Researcher: The target is 4-hydroxylbenzoyl-CoA thioesterase from Alphaproteobacteria.

Target sequence: MDVHIFSQPVTFGDCDPAGIVFYPNVFRWVDAAFHDCLRPAGGHAAICRRLGAVGLGLIDVNARFRSPILDGDRVDLRLSIESWGQRSVSLAYRACVGDKLVFEAREVRALFIKGDAGMTAGDLSPFREMMERQGHG

Starting minibinder: HKTEEENVEEVKRLYADAENVSFELFRKDGDLWVRVTIAGRNLVKPLYRISRGVLYIVSISIKPNPATGFLVLFQ

A model of the two together, with the target as the first chain:
Amino acid sequence: MDVHIFSQPVTFGDCDPAGIVFYPNVFRWVDAAFHDCLRPAGGHAAICRRLGAVGLGLIDVNARFRSPILDGDRVDLRLSIESWGQRSVSLAYRACVGDKLVFEAREVRALFIKGDAGMTAGDLSPFREMMERQGHG
Amino acid sequence: HKTEEENVEEVKRLYADAENVSFELFRKDGDLWVRVTIAGRNLVKPLYRISRGVLYIVSISIKPNPATGFLVLFQ
Repeated sequence: MDVHIFSQPVTFGDCDPAGIVFYPNVFRWVDAAFHDCLRPAGGHAAICRRLGAVGLGLIDVNARFRSPILDGDRVDLRLSIESWGQRSVSLAYRACVGDKLVFEAREVRALFIKGDAGMTAGDLSPFREMMERQGHG
Repeated sequence: HKTEEENVEEVKRLYADAENVSFELFRKDGDLWVRVTIAGRNLVKPLYRISRGVLYIVSISIKPNPATGFLVLFQ
């Protein structure tokens, strides 16, 4: 079930001189899609203040590339929640140009809390409840 | 199109300036694959496939490096 759809136009600045997207740039788009999903709840900073956290940060990220992405393409990223853990959430992204799948990505994110010995992963239940109130599963 | 050896050298040139980089070559589905590991603050692992003289990037994985004791970064 898709939680969010984020549309990213591809520009020359995203590409090498041959007009093909420089593949590490897809991680910027994936991150943008996640934060765009948080916008109706006030965005990352407001959510973190509400939850007593320093961030909804990354533990793990992976991208798999399926087809080239070119200057002038429009990439639609479809975000879904793959699974909820007690202290982490796994997110899946499918990126398409029209009907063509161009890449997939997965992120594992945690709610980072500042503790006595540095950052720790907090209970994700309040964030999950917030997402479920928005119709996100 | 390039030979397999030329494509492997191209991958190595892409990471010539990286510290703590290693390359693992293996055969899968009739093609030569190159797994790169860059061991810095994070472990960054690009995976390449060489098929019929063409070099493809297949995936990139980023995980925390256990040796540093850090969680993966905020963006």

Modeller: All structures and effects on binding here are computed, not measured.

Researcher: Which way does affinity move with valine in place of the binder's Pro46 and alanine in place of its Ile60?

Modeller: Sharply upward, in the prediction, making this the running best. Val46 packs against target Tyr23, whereas proline had no steady contact. Ala60 keeps the backbone hydrogen bond to target Ala63 and contact with Phe27, trading Phe65 for Tyr23. Binder Tyr15 and Val44 also reach Tyr23. Valine suits a strand better than proline, and alanine may allow a closer fit, but their contributions cannot be separated.

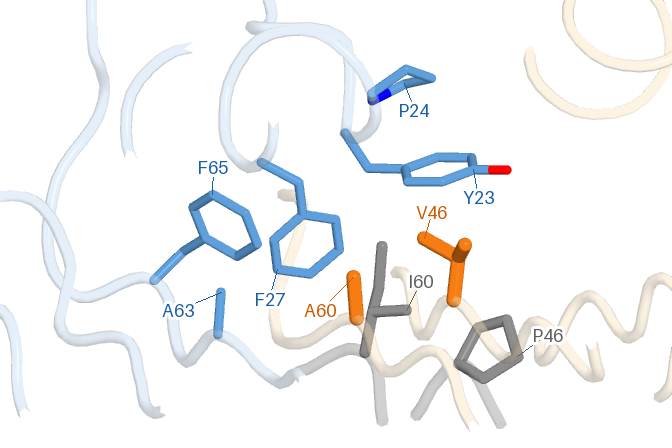
Alanine in place of Ile60 and valine in place of Pro46 (old gray, new orange), with target Tyr23, Phe27 and Phe65 in blue. These views use one predicted model apiece and draw its polar contacts as dashes; some don't hold up in repeat predictions, and the text doesn't count them.

Researcher: Say whether arginine in place of Leu14, with leucine in place of Ile62, raises binding.

Modeller: It doesn't; predicted binding falls. Arg14 turns packing against target Asp16 into a salt bridge, and Leu62 retains target Phe27 and Val61. These contacts don't explain the drop.

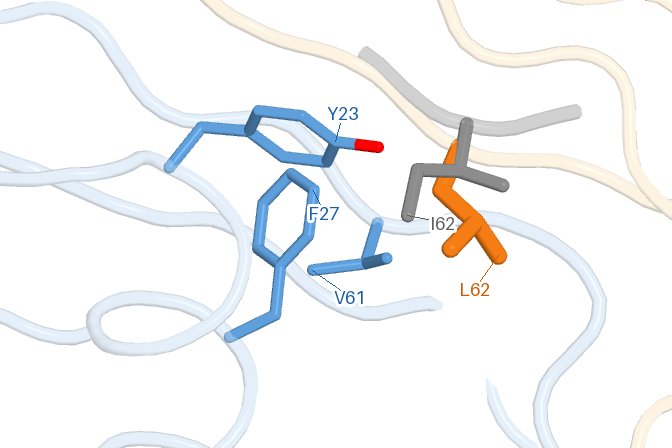
Leucine in place of Ile62, with target Phe27 and Val61.

Researcher: Evaluate phenylalanine in place of Glu10, arginine in place of Tyr15 and valine in place of Ile57.

Modeller: This variant is expected to underperform the running best badly. Arg15 hydrogen-bonds to target Tyr23 but loses Phe22, and the shorter Val57 misses target Ile20. Lost hydrophobic packing may outweigh relieving the repulsion between Glu10 and target Asp16.

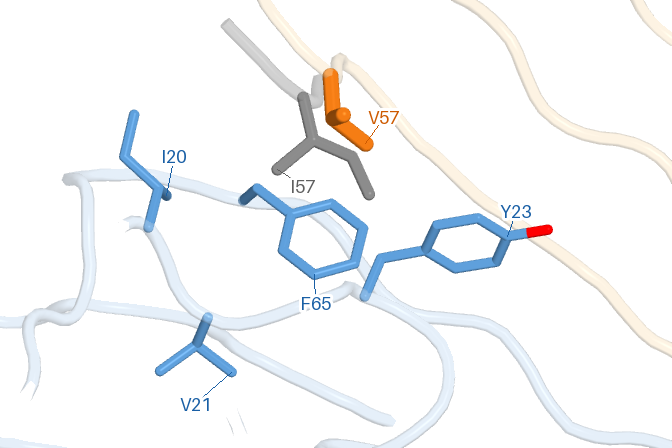
Valine in place of Ile57, with target Ile20 and Phe65.

Researcher: What are lysine in place of Val46 and glutamine in place of Ala60 likely to do?

Modeller: Greatly diminish predicted binding. No reliable bound arrangement emerges, so I can only infer that long polar side chains fit poorly where small nonpolar ones met target Tyr23 and Phe27.

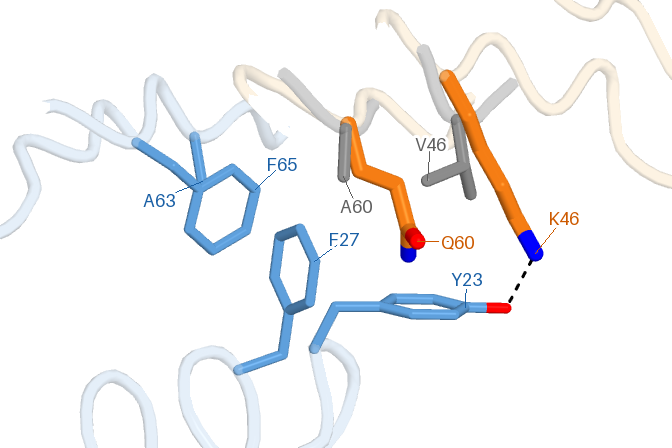
Glutamine in place of Ala60 and lysine in place of Val46, with target Tyr23 and Phe27.

Researcher: Is binding worse or better with aspartate in place of Glu10, leucine in place of Val44 and threonine in place of Ser59?

Modeller: Much worse, as modelled. Asp10 loses glutamate's hydrogen bond to target Ala18, although Leu44 retains target Tyr23 and Thr59 gains packing against target Arg64. Farther away, binder Leu73 loses its backbone bond to target Leu58, which may contribute.

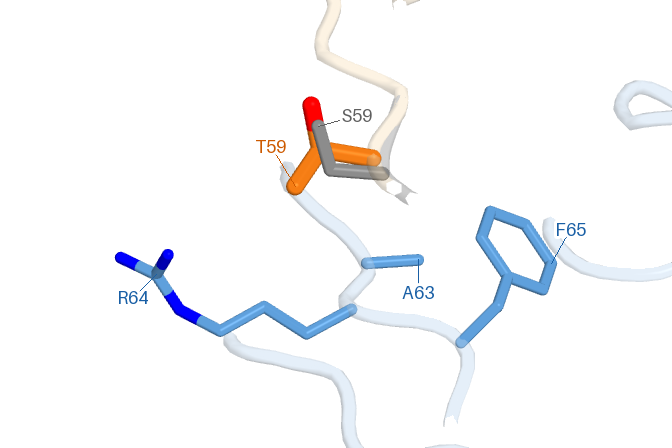
Threonine in place of Ser59, with target Ala63, Arg64 and Phe65.

Researcher: Would a variant with lysine in place of Glu10, valine in place of Ile57 and phenylalanine in place of Lys63 outcompete the running best?

Modeller: No, it is predicted to lose heavily. Lys10 gains a salt bridge to target Asp16 and Val57 keeps its packing, but Phe63 cannot replace the bridge to target Asp60. Binder Leu73 again loses its backbone bond. Those losses plausibly outweigh the gain.

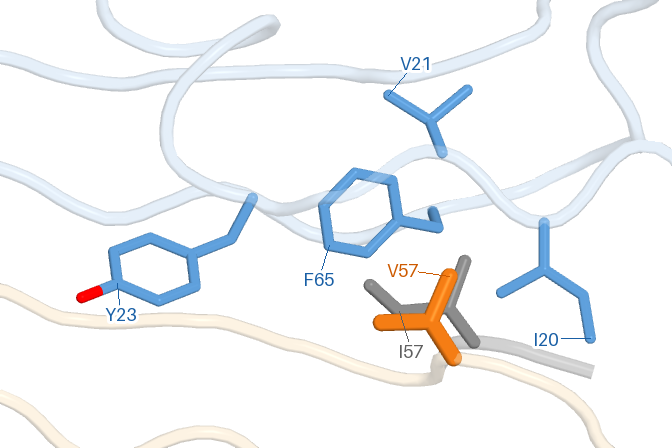
Valine in place of Ile57, with target Ile20 and Phe65.

Researcher: Where does affinity go with arginine in place of Leu14, isoleucine in place of Thr37 and arginine in place of Tyr56?

Modeller: Downward, by prediction. Position 14 loses target Asp16, while 37 and 56 make little or no contact before or after. Binder Tyr15 and Val44 leave target Tyr23, a possible cause.

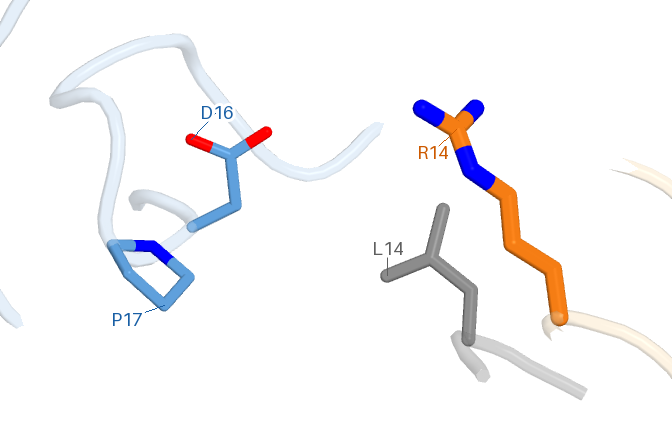
Arginine in place of Leu14, with target Asp16 and Pro17.

Researcher: Say whether binding rises with lysine in place of Leu14, asparagine in place of Leu71 and isoleucine in place of Leu73.

Modeller: It does in the prediction, and all three carry forward into the running best. Lys14 turns packing against target Asp16 into a salt bridge. Ile73 keeps the backbone bond to target Leu58 and most of its packing, while binder Gln75 gains a hydrogen bond to target Asp31. Asn71 only grazes the target, and may suit that spot better than an unengaged leucine. No single substitution can take the credit.

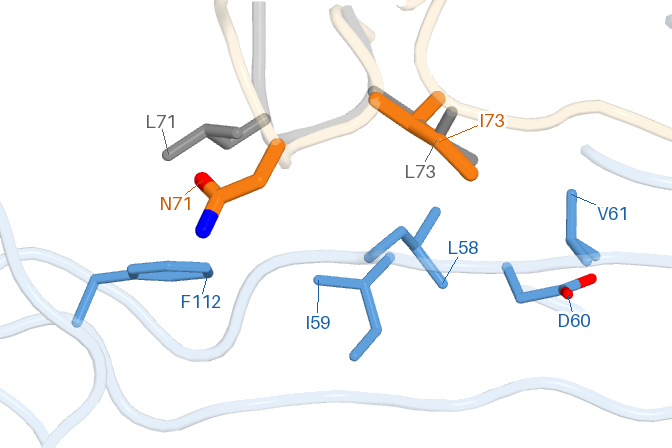
Isoleucine in place of Leu73 and asparagine in place of Leu71, with target Leu58, Ile59 and Phe112.

Researcher: Evaluate glycine in place of His1, arginine in place of Lys14 and phenylalanine in place of Ile73.

Modeller: The variant is expected to fall far short of the running best. Position 1 remains uninvolved. Arg14 loses target Asp16, and Phe73 loses both backbone bond and packing, suggesting the ring is too bulky there.

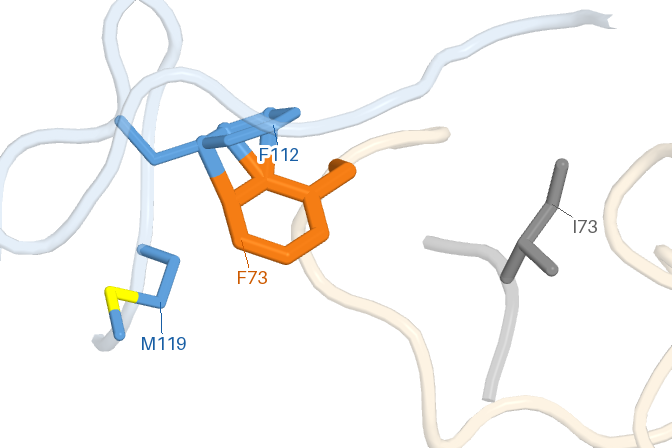
Phenylalanine in place of Ile73, with target Phe112 and Met119 and the old binder overlaid on the new pose.

Researcher: What are valine in place of Tyr15, threonine in place of Leu55 and tryptophan in place of Asn71 likely to do?

Modeller: Diminish binding, as modelled. Trp71 spreads across a target patch including Ile59, Phe112 and Met119. However, Val15 loses target Phe22 and Tyr23, and Thr55 loses target Ile20. The new patch apparently cannot compensate.

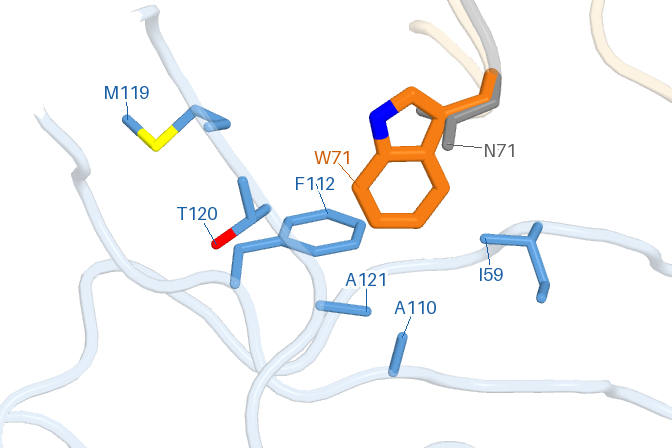
Tryptophan in place of Asn71, with target Ile59, Phe112 and Met119.

Researcher: Is binding worse or better with arginine in place of Lys14 and prolines in place of Asn71 and Val72?

Modeller: Far worse, by prediction. Arg14 keeps the salt bridge this time, but Pro72 only brushes target Phe112, where valine packed. Binder Lys63 loses its salt bridge and Gln75 its hydrogen bond. Consecutive prolines may constrain the loop awkwardly.

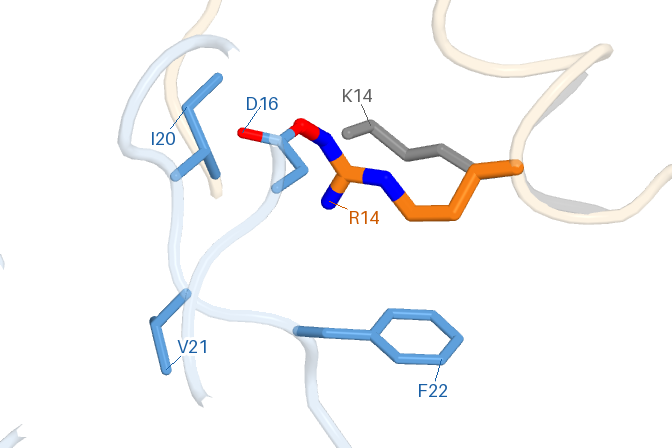
Arginine in place of Lys14, with target Asp16 and Phe22.

Researcher: Would isoleucine in place of Val46, with proline in place of Val72, outcompete the running best?

Modeller: No, it is expected to lose. They retain target Tyr23 and Phe112 respectively, but binder Lys63, Ile73 and Gln75 lose their polar bonds. Proline may again be disturbing its neighbours.

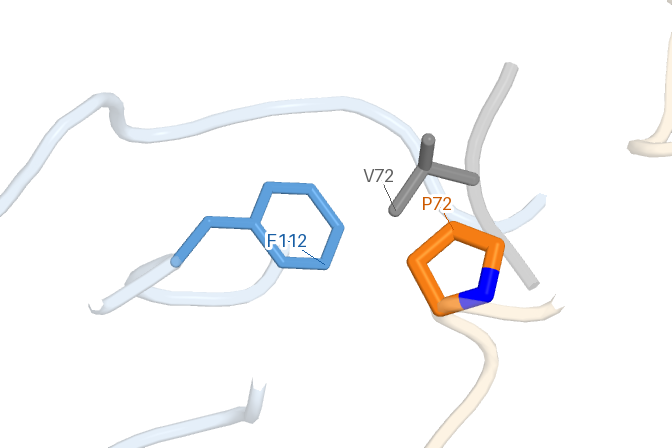
Proline in place of Val72, with target Phe112 and the old binder overlaid on the new pose.

Researcher: Which way does affinity move with alanine in place of Lys14 and phenylalanine in place of Ile62?

Modeller: Steeply downward, as computed. Ala14 cannot bridge to target Asp16. Phe62 adds contact with target Leu58, while binder Ile73 shifts from there to target Met119 and binder Lys63 loses its bridge. The ring may crowd the loop out.

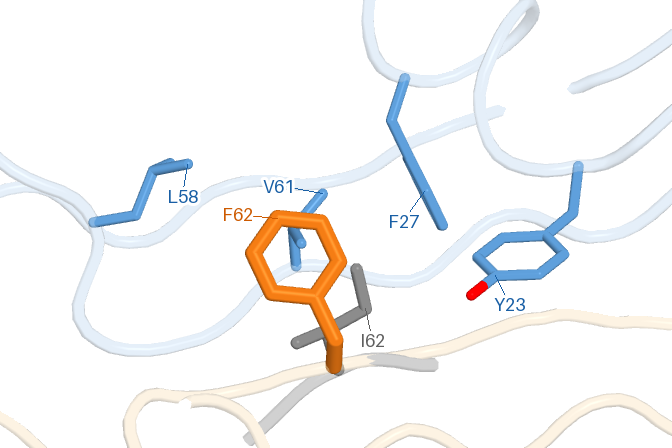
Phenylalanine in place of Ile62, with target Phe27, Leu58 and Val61.

Researcher: Say whether leucine in place of Lys14, with methionine in place of Ile73, raises binding.

Modeller: It doesn't; modelled binding drops. Met73 preserves isoleucine's contacts, but Leu14 meets target Asp16 without a complementary charge, and binder Lys63 loses its bridge too. Weaker charge pairing is a plausible cause.

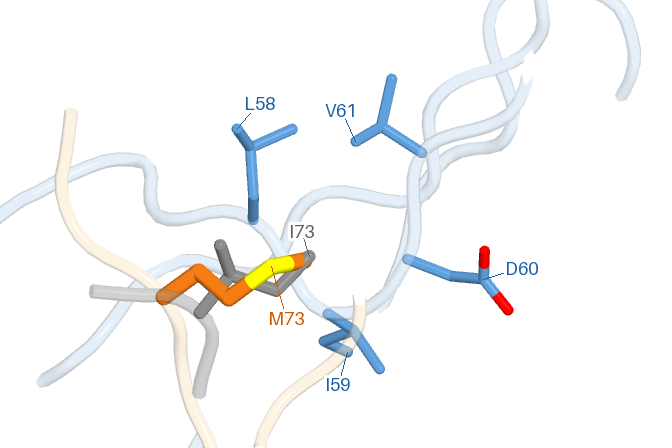
Methionine in place of Ile73, with target Leu58, Ile59 and Asp60.

Researcher: Evaluate aspartate in place of Leu55 and leucine in place of Ala60.

Modeller: The pair is predicted to underperform the running best. Asp55 loses target Ile20, a poor partner for a charge. Leu60 reaches target Phe65 but gives up Phe27, and binder Tyr15 loses target Phe22, so the extra bulk may shift the fit.

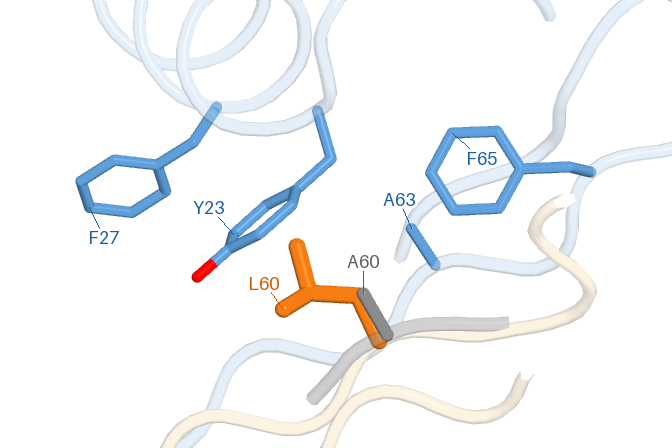
Leucine in place of Ala60, with target Tyr23, Phe27 and Phe65.

Researcher: What are tryptophan in place of Ile38 and asparagine in place of Lys63 likely to do?

Modeller: Weaken predicted binding. Position 38 only skims target Tyr23 either way. Asn63 replaces the salt bridge to target Asp60 with a hydrogen bond, perhaps a poorer match for that acid. Binder Tyr15 and Pro64 also lose some packing.

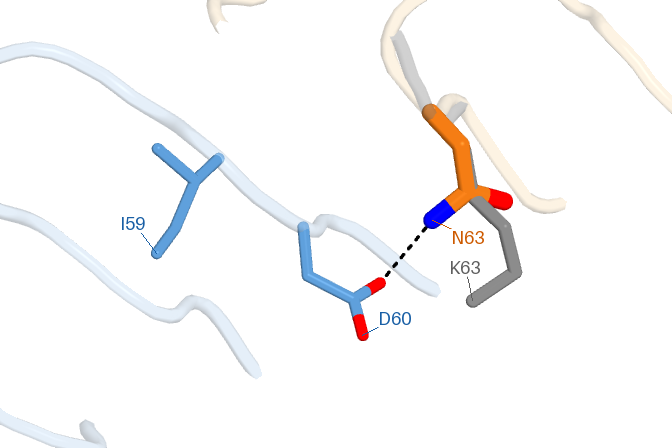
Asparagine in place of Lys63, with target Ile59 and Asp60.

Researcher: Is binding worse or better with glycine in place of Ala60 and methionine in place of Ile73?

Modeller: Worse, as computed. Both backbone bonds survive, but Gly60 lacks the methyl that met target Tyr23 and Phe27, and Met73 loses target Ile59 and Asp60. Glycine may also loosen the strand.

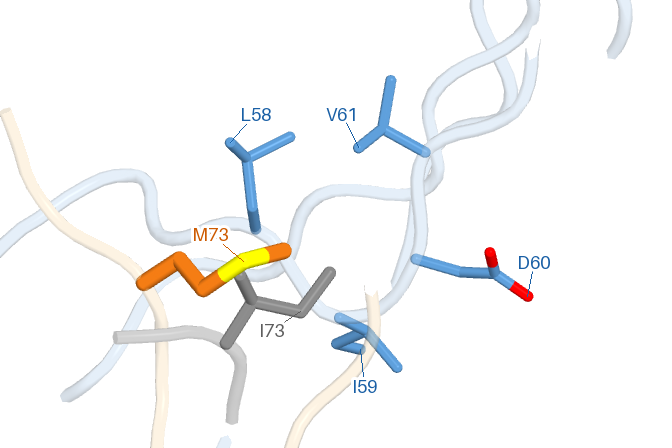
Methionine in place of Ile73, with target Leu58, Ile59 and Asp60.

Researcher: Would proline in place of Val72, with phenylalanine in place of Ile73, outcompete the running best?

Modeller: No, the prediction has it losing. Pro72 still meets target Phe112, but Phe73 again comes away from target Leu58, Ile59 and Asp60, consistent with a ring fitting poorly there.

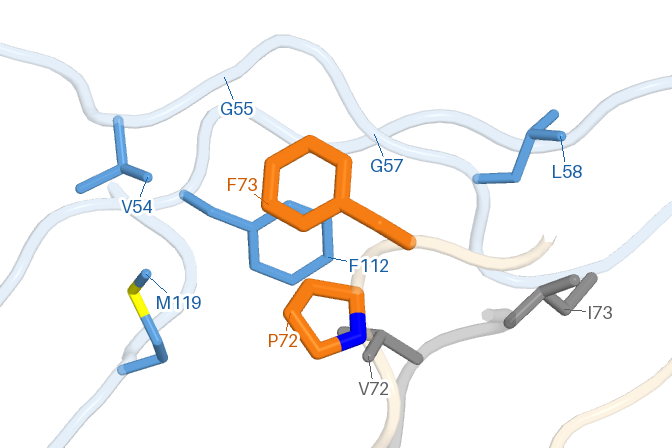
Phenylalanine in place of Ile73 and proline in place of Val72, with target Leu58 and Phe112 and the old binder overlaid on the new pose.

Researcher: Where does affinity go with isoleucine in place of Ala60 and leucine in place of Ile62?

Modeller: Downward, as modelled. Ile60 trades target Tyr23 for Phe65, and Leu62 stops packing against target Val61. The binder's helix loses its bridge to target Asp16 and contact with Phe22. Bulk at 60 may hold the helix away, though Leu62 could share the blame.

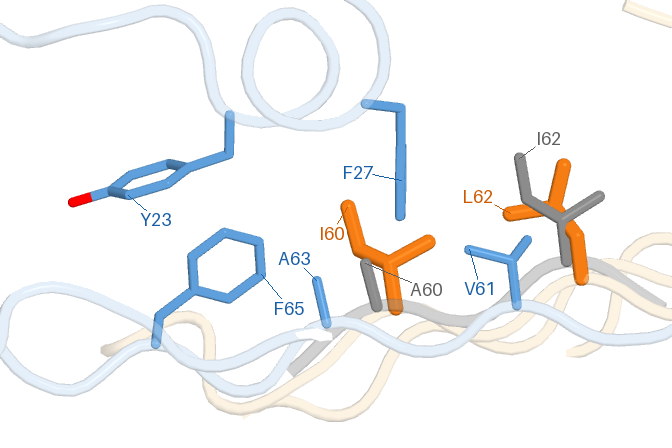
Isoleucine in place of Ala60 and leucine in place of Ile62, with target Tyr23, Phe27, Val61 and Phe65.

Researcher: Which design ranks best overall?

Modeller: The one carrying Lys14, Val46, Ala60, Asn71 and Ile73, predicted to bind far better than the start.

Its sequence: HKTEEENVEEVKRKYADAENVSFELFRKDGDLWVRVTIAGRNLVKVLYRISRGVLYIVSASIKPNPATGFNVIFQ

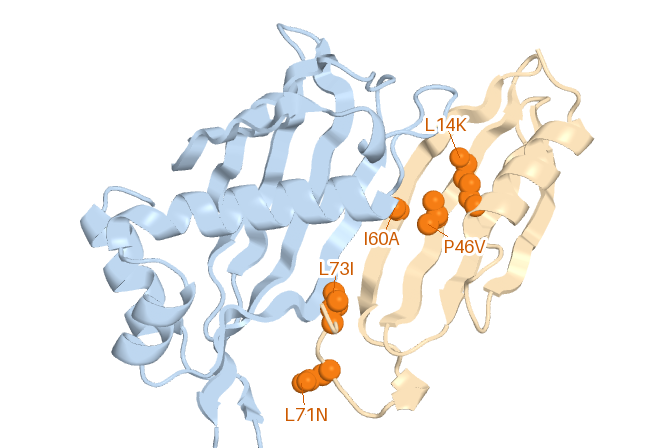
The whole complex, target pale blue and binder pale orange, with side chains that differ from the start as orange spheres.

Researcher: What does this target want from a binder?

Modeller: The predictions favor backbone pairing from binder Val58, Ala60, Ile62 and Ile73 to target Phe65, Ala63, Val61 and Leu58 respectively. Side-chain preferences are less certain, because the substitutions came in groups.

Around target Phe22, Tyr23 and Phe27, they favor a fitted hydrophobic surface on the binder: an aromatic at 15, valines at 44 and 46, a small alanine at 60 and isoleucine at 62. Aliphatic residues at 55 and 57 cover target Ile20, and those at 72 and 73 meet target Phe112 and Leu58. Lysines at 14 and 63 complement target Asp16 and Asp60, while Gln75 hydrogen-bonds to target Asp31.

They disfavor variants with glycine or larger residues at binder position 60, phenylalanine at 62 or 73, proline at 72, charge at 46 or 55, and arginine at 14. Preserving the existing backbone bonds and packing generally fares better than trading them for new contacts.